Target, DNA polymerase subunit beta from Cyanobacteriota (possibly one domain of it): MTTEISDRTSNESHYRQIYHRLGTTPEQLAQFCQRWQIVELSLFGSILRDDFNMNSDVDLLVTFKPNHSWGLEFIQMREQLSTLFNRPVDLMTRQSIINSPNILRRENILDSAEVIYVQKLEFILSQES

Starting design, a 63-residue minibinder: MGYYSKAKEIFVKLYKKYGKVDFEKFIEYLKEQGLVENMEDYYFIAAIIHNYKRKEKRKKRLQ

Folding the sequences together gives this model.
């Protein structure tokens, strides 16, 4: 299996398909993320699979800049993302999934999640604990 | 050949060798090589690289 070569070629086509499904551009998504001080945004769920359709929602994992905590604004953020994608959005922090006691769900989400935005590459900063 | 495949290959070699890659210098190098021409290229390459890093870290954890 020539996974590296296939992955590289598939990566370009894959990300173009993802943004087509989202109905937005990398620039528009980046502008949203900058406004909300999001440092990493990932997808999981049906949007990454072949069974994605017009009735599917968008499942997201979000990581914010350190020292930021959004209370009720989290609802507003989800609503604005739903408008941006013209679909219902399920928005969760990555840390809440990491802390979940439901081992099967946690590992399934973390194994399948795919990063679509990074504010600036934190190549080797703090490791996930 | 896609730009992103070559960019990822260069990143992977640097990351495996040094464990850390200065993203701004890396992108500047890619621009000099004609591998990043616009903001779309930038965002896609950043996502591809970060996904690689996350998947490598998960592989280690599961081993």
């Amino acid at each position: 299996m020539t996974t590296e070569i296939s992955d590289r070629t598939s990566n370009e086509s894959h990300y173009r398909q993802i943004y087509h499904r989202l109905g937005t551009t990398p620039e528009q998504l980046a502008q949203f993320c900058q406004r909300w001080q999001i440092v990493e945004l990932s997808l999981f769920g049906s949007i990454l699979r072949d069974d994605f359709n017009m009735n599917s929602d968008v499942d997201l994992l979000v990581t914010f800049k350190p020292n930021h905590s959004w209370g009720l604004e989290f609802i507003q953020m989800r609503e604005q993302l739903s408008t941006l994608f013209n679909r219902p959005v399920d928005l969760m922090t990555r840390q809440s999934i990491i802390n979940s006691p439901n081992i099967l769900r946690r590992e399934n989400i973390l194994d399948s999640a795919e990063v679509i935005y990074v504010q600036k590459l934190e190549f080797i900063l703090s490791q996930e604990s | 050949m896609g730009y992103y495949s070559k960019a990822k290959e260069i990143f992977v070699k640097l990351y495996k060798k040094y464990g850390k890659v200065d993203f701004e210098k890396f992108i500047e190098y890619l621009k000099e090589q004609g591998l990043v021409e616009n903001m779309e290229d930038y965002y896609f390459i950043a996502a591809i690289i970060h996904n690689y890093k996350r998947k490598e870290k998960r592989k280690k954890r599961l081993q």

The binder lays its third helix across a site built from target helices and strands. At one end are the target's Y15, Y19, P26 and A30, in the middle are V115, I116, V118 and L121, and at the other end are the charged E40, R94, E107 and D111. Binder helix 1 meets the target's N-terminal stretch. Both chains have an E40, so I specify which is meant.

All structures and binding changes here are computed predictions, not measurements. Each mutant is compared with the parent, meaning the best design up to that point.

## S5->Q

Binder S5, in helix 1, rests against target R8 and hydrogen-bonds to its backbone. In silico, the S5->Q mutant's affinity is on par with the parent's. Glutamine bonds to target N11 instead, so one polar contact probably just replaces another. The parent keeps serine.

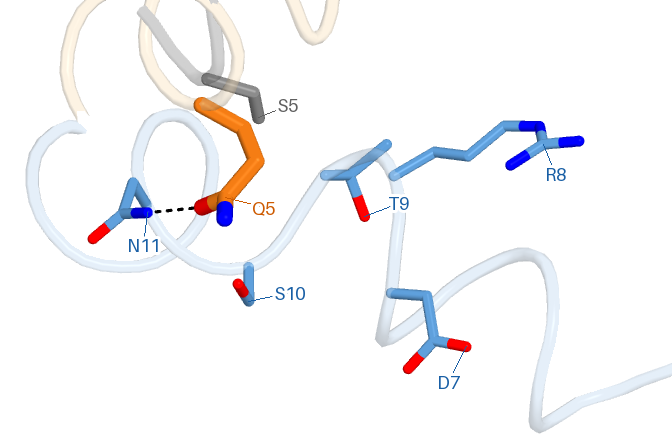
S5->Q beside target R8 and N11, with the old side chain gray, the new one orange and target residues blue. Here and below, any dashes link polar atoms that lie close in one sampled model; the discussion ignores those that don't recur across predictions.

## I49->N

Binder I49, in helix 3, lies against target L121. With I49->N, predicted affinity is severely compromised, and the substitution is dropped. The mutant has no reliable placement on the target, so there are no new contacts to read. Asparagine is close to isoleucine in size but polar, which suggests that this spot needs hydrophobic packing.

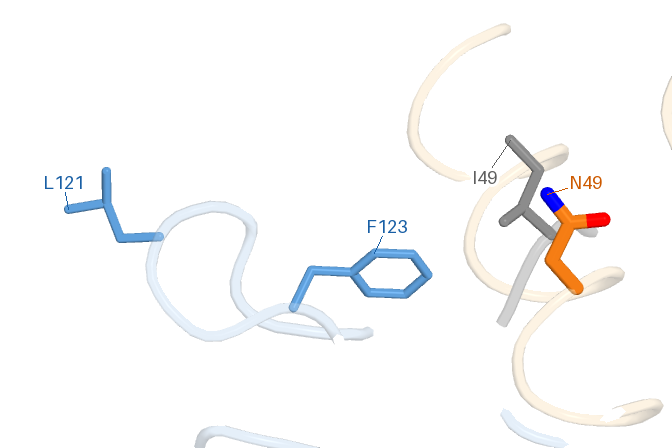
I49->N near target L121 and F123.

## S5->Q with R54->W

This mutant repeats S5->Q, next to target R8, and adds R54->W in helix 3. Binder R54 forms a salt bridge with target E40 while lying against the like-charged target R94. As for the pair, modelled binding is essentially unaffected, and neither is kept.

Q5 again bonds to target N11, while W54 hydrogen-bonds to target E40 and contacts both it and R94. Relief of the charge repulsion may offset the lost salt bridge.

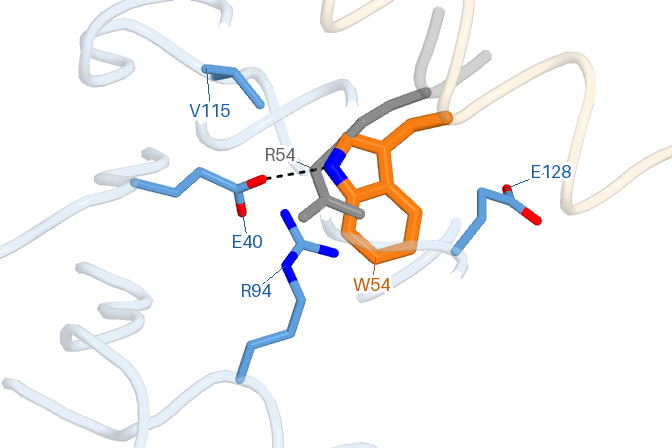
R54->W among target E40, R94, V115 and E128.

## V21->G

Binder V21 sits in a loop and only grazes target F123. The computed call for V21->G is binding greatly weakened relative to the parent, so valine stays. No dependable complex emerges, and so slight a contact does not explain the loss. Glycine may loosen the loop or remove packing that holds the binder's own helices in place.

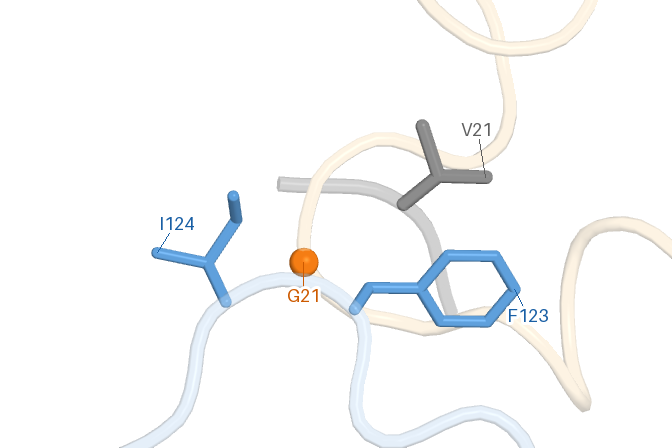
V21->G laid onto the parent's pose, near target F123 and I124.

## Y43->D

Binder Y43, in helix 3, covers target P26 and A30. The predicted verdict on Y43->D is a large loss, and tyrosine is retained. The mutant cannot be placed with confidence. Aspartate likely fails to cover this nonpolar patch, and it brings a charge that is costly to take out of water.

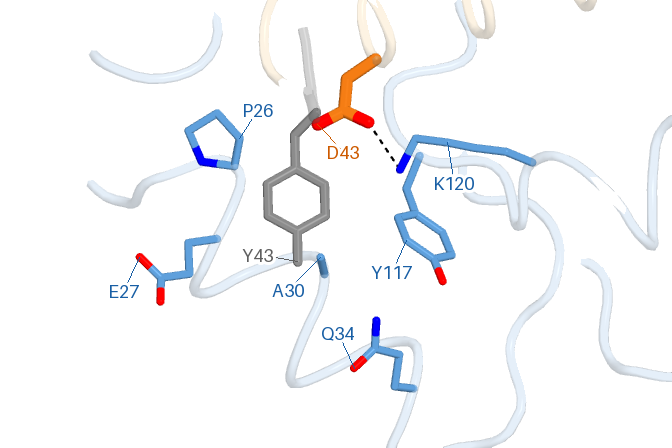
Y43->D facing target P26, E27, A30, Q34 and Y117.

## F44->I

Next along helix 3, binder F44 sits among target Y15, R16, Y19 and P26. Carrying F44->I, the design is predicted to bind better than the parent, and it becomes the new parent.

Isoleucine touches only target Y15 and P26, but its neighbors adjust. Binder Y43 gains a hydrogen bond to target Q34 and contact with Y117, and binder A47 trades target Y15 for V115. The salt bridge from binder E40 to target R16 is lost. My reading is that the smaller side chain lets the helix seat better as a whole.

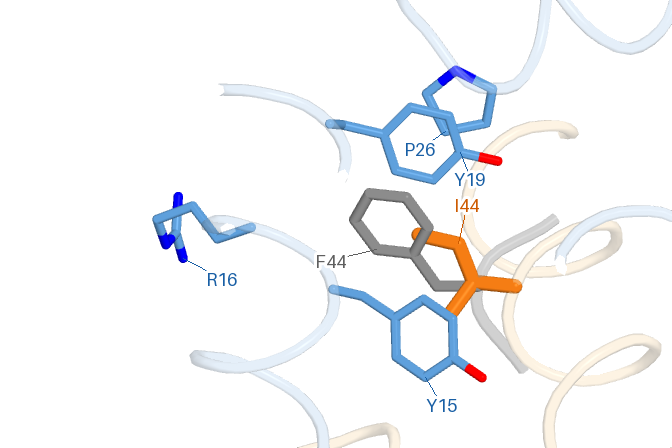
F44->I against target Y15, R16, Y19 and P26.

## E40->W

Binder E40, early in helix 3, now leans on target P26. In silico, the E40->W mutant's affinity falls far below the parent's, so it is set aside. There is no trustworthy bound structure to inspect. The bulky indole may not fit at this edge of the site without disturbing the helix.

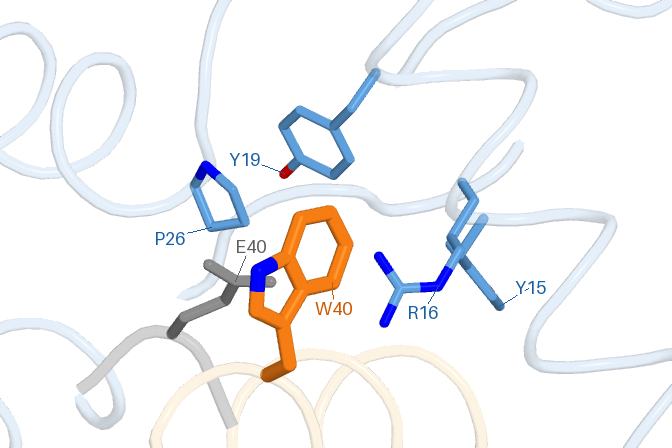
Binder E40->W near target Y15, R16, Y19 and P26.

## S5->D with H50->A

In this parent, binder S5 hydrogen-bonds to target N11. Binder H50, midway along helix 3, bonds to target E40 and also touches V115 and V118. With S5->D and H50->A together, predicted affinity is improved, and both are carried forward.

D5 contacts target S10 and bonds to both the side chain and backbone of N11, despite the nearby negative charge of target E12. A50 keeps contact with target V115. Binder F23 and I49 regain packing with target L121, as does binder R58 with target D111. Aspartate may anchor helix 1 better, and alanine may let helix 3 settle closer, but neither is tested alone.

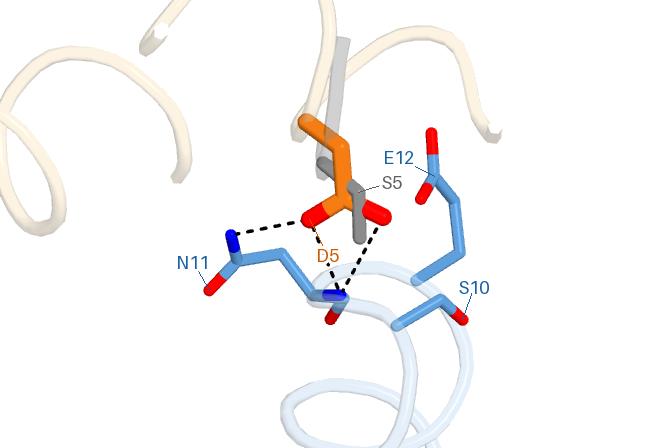
S5->D beside target S10, N11 and E12.

## M1->Q

Binder M1, at the N-terminus, makes no lasting contact with the target. When it comes to M1->Q, computed binding is about unchanged, and methionine stays. Glutamine finds no steady partner either, as expected for a position outside the interface.

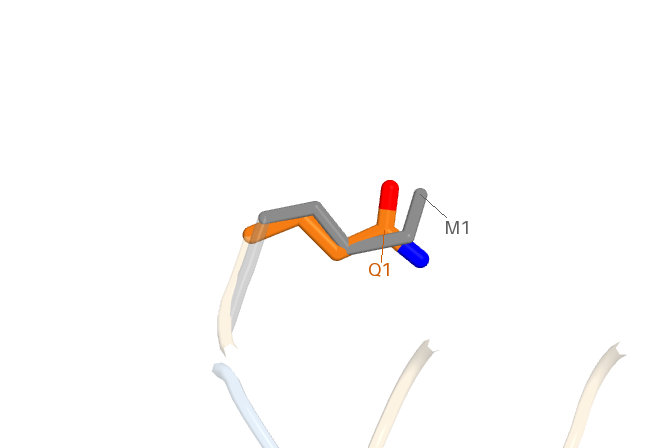
M1->Q, with no target residue close enough to draw.

## N51->Y

Binder N51, in helix 3, hydrogen-bonds to target Y15 and the backbone of V115 while nestling against E114 and V115. The call on N51->Y is much weaker predicted binding, so the parent stands. No convincing bound arrangement is found. The compact amide appears to link a target helix and strand, in a space where a tyrosine ring probably cannot fit or make the same bonds.

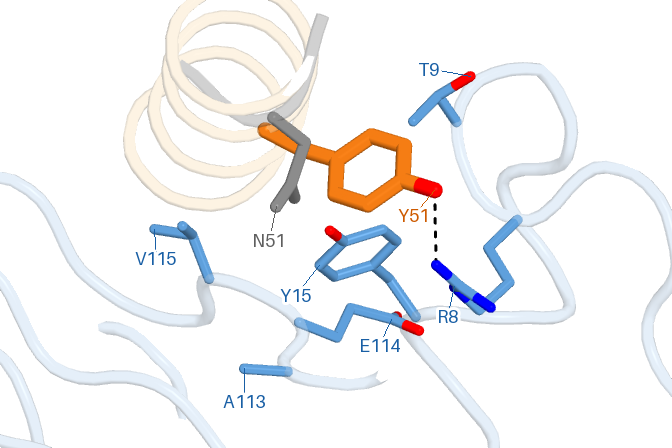
N51->Y near target Y15, A113, E114 and V115.

## K53->L

Binder K53, in helix 3, touches target L125 and has no salt bridge to the target. For K53->L, the modelled verdict is a gain, and this mutant becomes the parent. Leucine contacts both target I124 and L125, and binder K57 picks up a hydrogen bond to the backbone of I124. A nonpolar side chain plausibly suits these aliphatic neighbors better than lysine does.

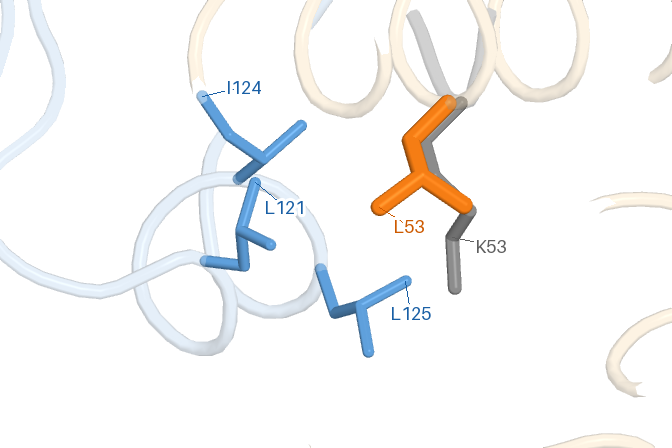
K53->L beside target L121, I124 and L125.

## L53->E with R54->K

Binder L53 rests on target I124 and L125. Binder R54 pairs with target E40, touches R94 and I124, and hydrogen-bonds to Q127. Carrying L53->E and R54->K, the design is expected to bind much like the parent, which is retained.

The binder shifts on the target. E53 forms a salt bridge with target K120, K54 bonds to the backbone of target A113, and binder F23 moves from target L121 to K120. Binder I49 loses target L121, and binder K57 loses its backbone bond. New polar contacts seem to compensate, so leucine is not the only workable residue at 53.

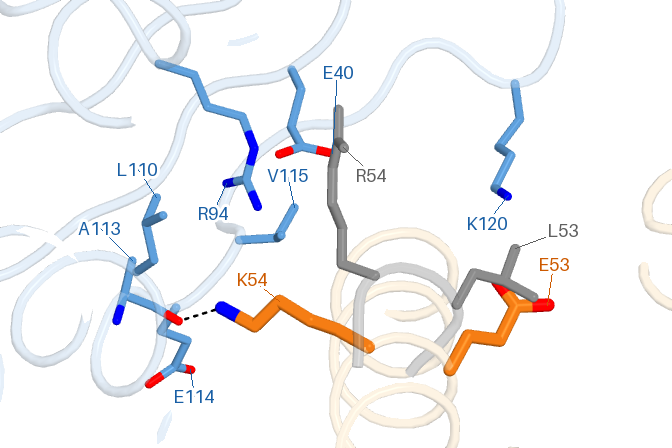
L53->E and R54->K, with target E40, R94, A113 and K120.

## E40->H

The parent's E40 rests against target P26. In silico, the E40->H mutant's affinity is level with the parent's, and it is not adopted. Histidine keeps that contact and also reaches target E27. The negative charge at binder position 40 therefore looks dispensable.

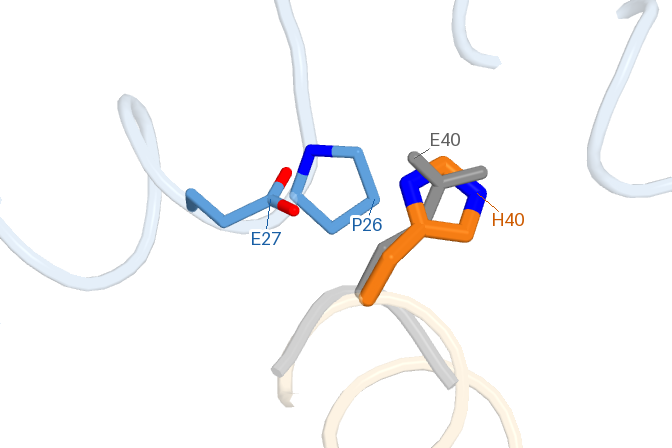
Binder E40->H beside target P26 and E27.

## E40->D with R54->T

Binder E40 touches target P26, while binder R54 engages target E40, R94, I124 and Q127. Predicted affinity with E40->D and R54->T is essentially unaltered, so the parent stays.

D40 still touches target P26 and bonds to the backbone of E27, though close to that residue's like charge. Binder M39 also meets target E27. T54 has no stable contact, and binder R58 lets go of target E107, L110 and D111. Either gains at one end balance losses at the other, or these arginine contacts contribute less than they appear to.

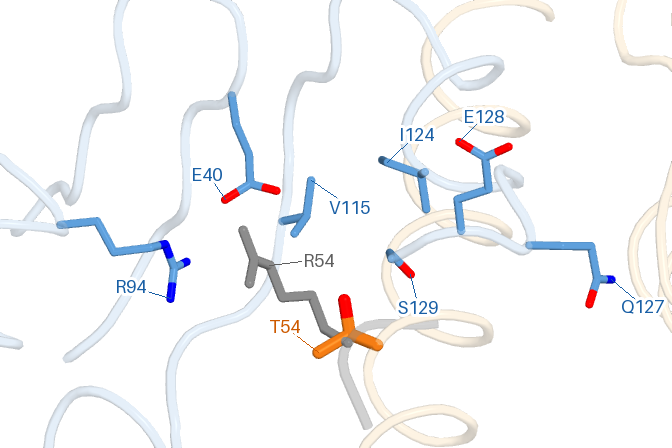
R54->T near target E40, R94, I124 and Q127.

## A47->M

Binder A47, in the middle of the contact face of helix 3, sits on target I116. With A47->M, modelled binding suffers, and alanine is kept. Methionine reaches target Y15 and Y19 as well as I116, but binder Y4, E40 and I44 lose contact with target N11, P26 and Y15, respectively. The longer side chain probably acts as a wedge that displaces its neighbors.

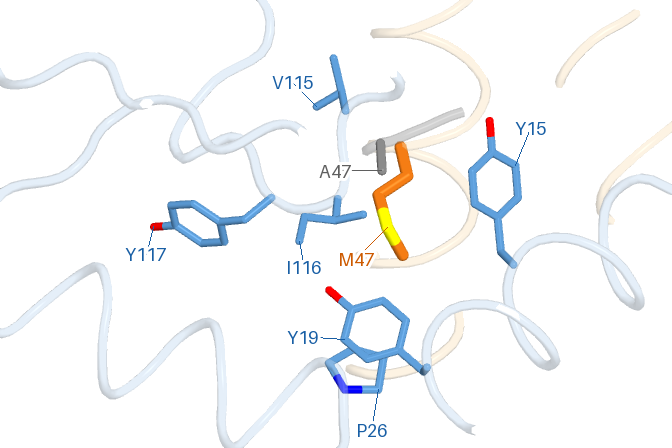
A47->M among target Y15, Y19, P26 and I116.

## R54->A with R58->S

Binder R54 forms its salt bridge with target E40. One turn later, binder R58 pairs with target E107 and D111 and lies against L110. The computed call for R54->A with R58->S is weakened binding, and the pair is rejected.

Neither new residue holds a steady contact. The binder shifts, its L53 leaves target L125, and its K57 loses the bond to target I124. Removing both arginines likely leaves this end of the helix poorly tethered.

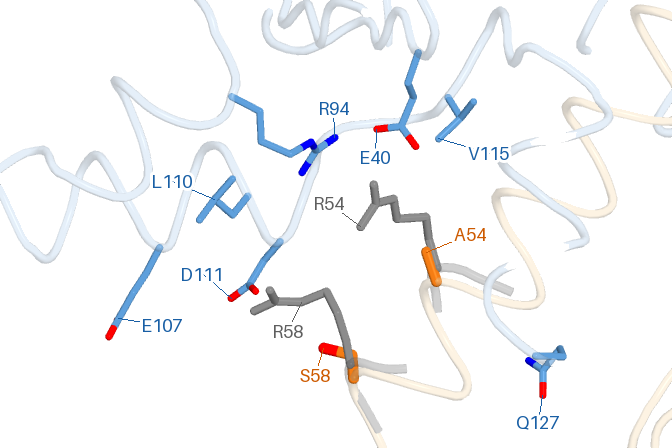
R54->A and R58->S, with target E40, R94, E107, L110 and D111.

## E40->F

Binder E40 again starts out against target P26. The predicted verdict on E40->F is a loss, so glutamate remains. Phenylalanine touches target P26 and E27, its backbone bonds to E27, and binder I44 gains target Y19. These contacts do not explain the decline. Since histidine and aspartate are tolerated and tryptophan fares far worse, the position may disfavor large hydrophobic rings.

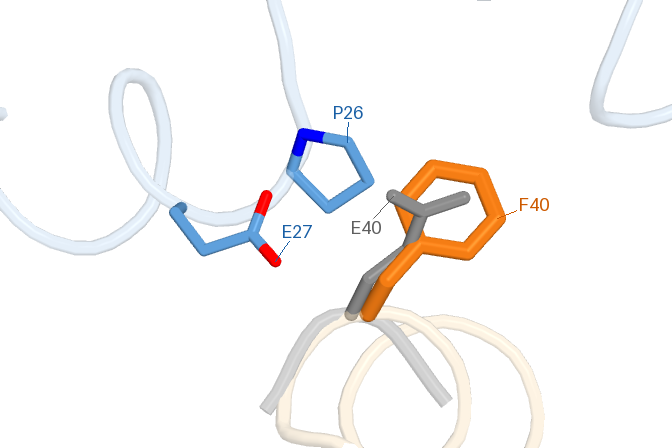
Binder E40->F beside target P26 and E27.

## R58->A

Binder R58 has salt bridges to target E107 and D111 and contact with L110. Carrying R58->A, the design is predicted to bind like the parent, which stays in place. Alanine gives up those contacts, while binder R54 adds a hydrogen bond to the backbone of target S129. The two arginines may partly cover for each other, although the earlier double mutant's loss could also come from the particular residues it introduces.

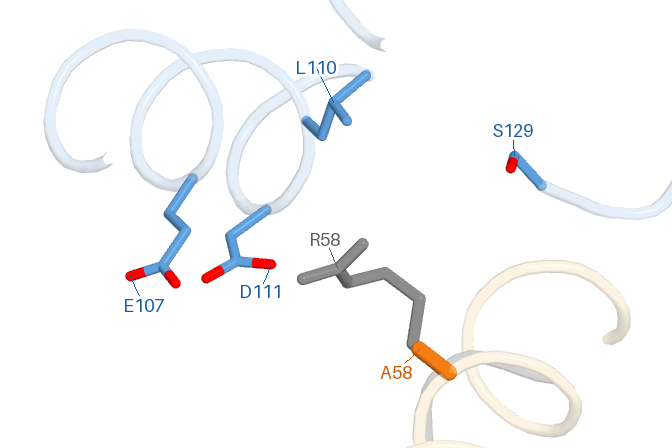
R58->A near target E107, L110, D111 and S129.

## A50->V

Binder A50 lies against target V115 and V118 in this parent. In silico, the A50->V mutant's affinity declines, and alanine stays. Valine additionally touches target L121 and I124, but binder Y43 loses target P26 and E27, and binder K57 loses its bond to target I124. Even modest bulk here seems to lever the helix out of position, which fits the gain in the mutant that replaces histidine.

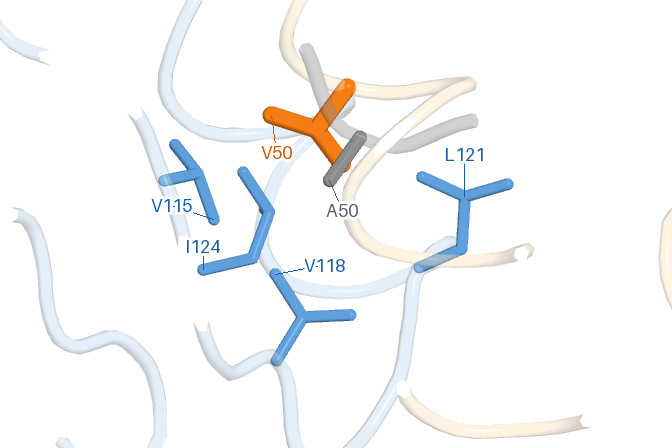
A50->V among target V115, V118, L121 and I124.

## The resulting design

The best design overall carries S5->D, F44->I, H50->A and K53->L. It is predicted to bind far better than the start, with a confidently modelled interface.

Final sequence: MGYYDKAKEIFVKLYKKYGKVDFEKFIEYLKEQGLVENMEDYYIIAAIIANYLRKEKRKKRLQ

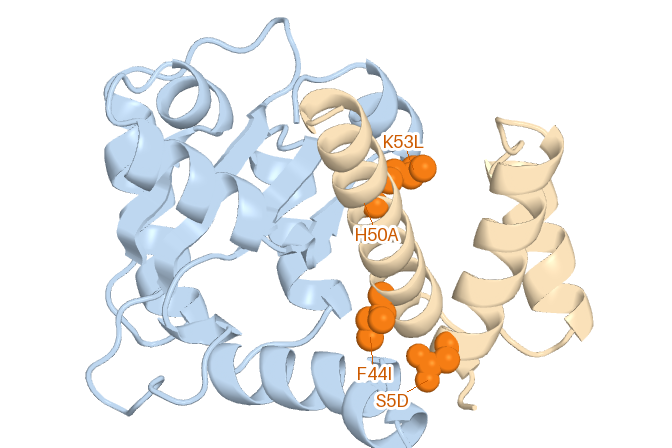
The whole final complex, with the target pale blue, the binder pale orange and side chains that differ from the start as orange spheres.

## What this target wants

The predictions favor a helix 3 with a closely fitted, mostly nonpolar face. That means binder Y43 over target P26 and A30, isoleucine rather than phenylalanine at 44, and a hydrophobic residue at 49 against target L121. Binder positions 47 and 50 do best as alanine against the target strand, and N51 supplies hydrogen bonds to target Y15 and V115.

The edges allow more choice. Aspartate at binder position 5, next to target N11, is favored together with A50. Leucine at 53 suits target I124 and L125, though E53 paired with K54 does about as well. Binder position 40 accepts small or medium polar residues, and positions 54 and 58 each tolerate replacement while the other remains arginine.

The predictions argue against short polar residues at binder positions 43 and 49, extra bulk at 47, 50 and 51, large hydrophobic rings at 40, glycine at 21, and trimming both arginines at once. Judge each substitution by the whole interface, because a side chain that touches more of the target can cost its neighbors their fit.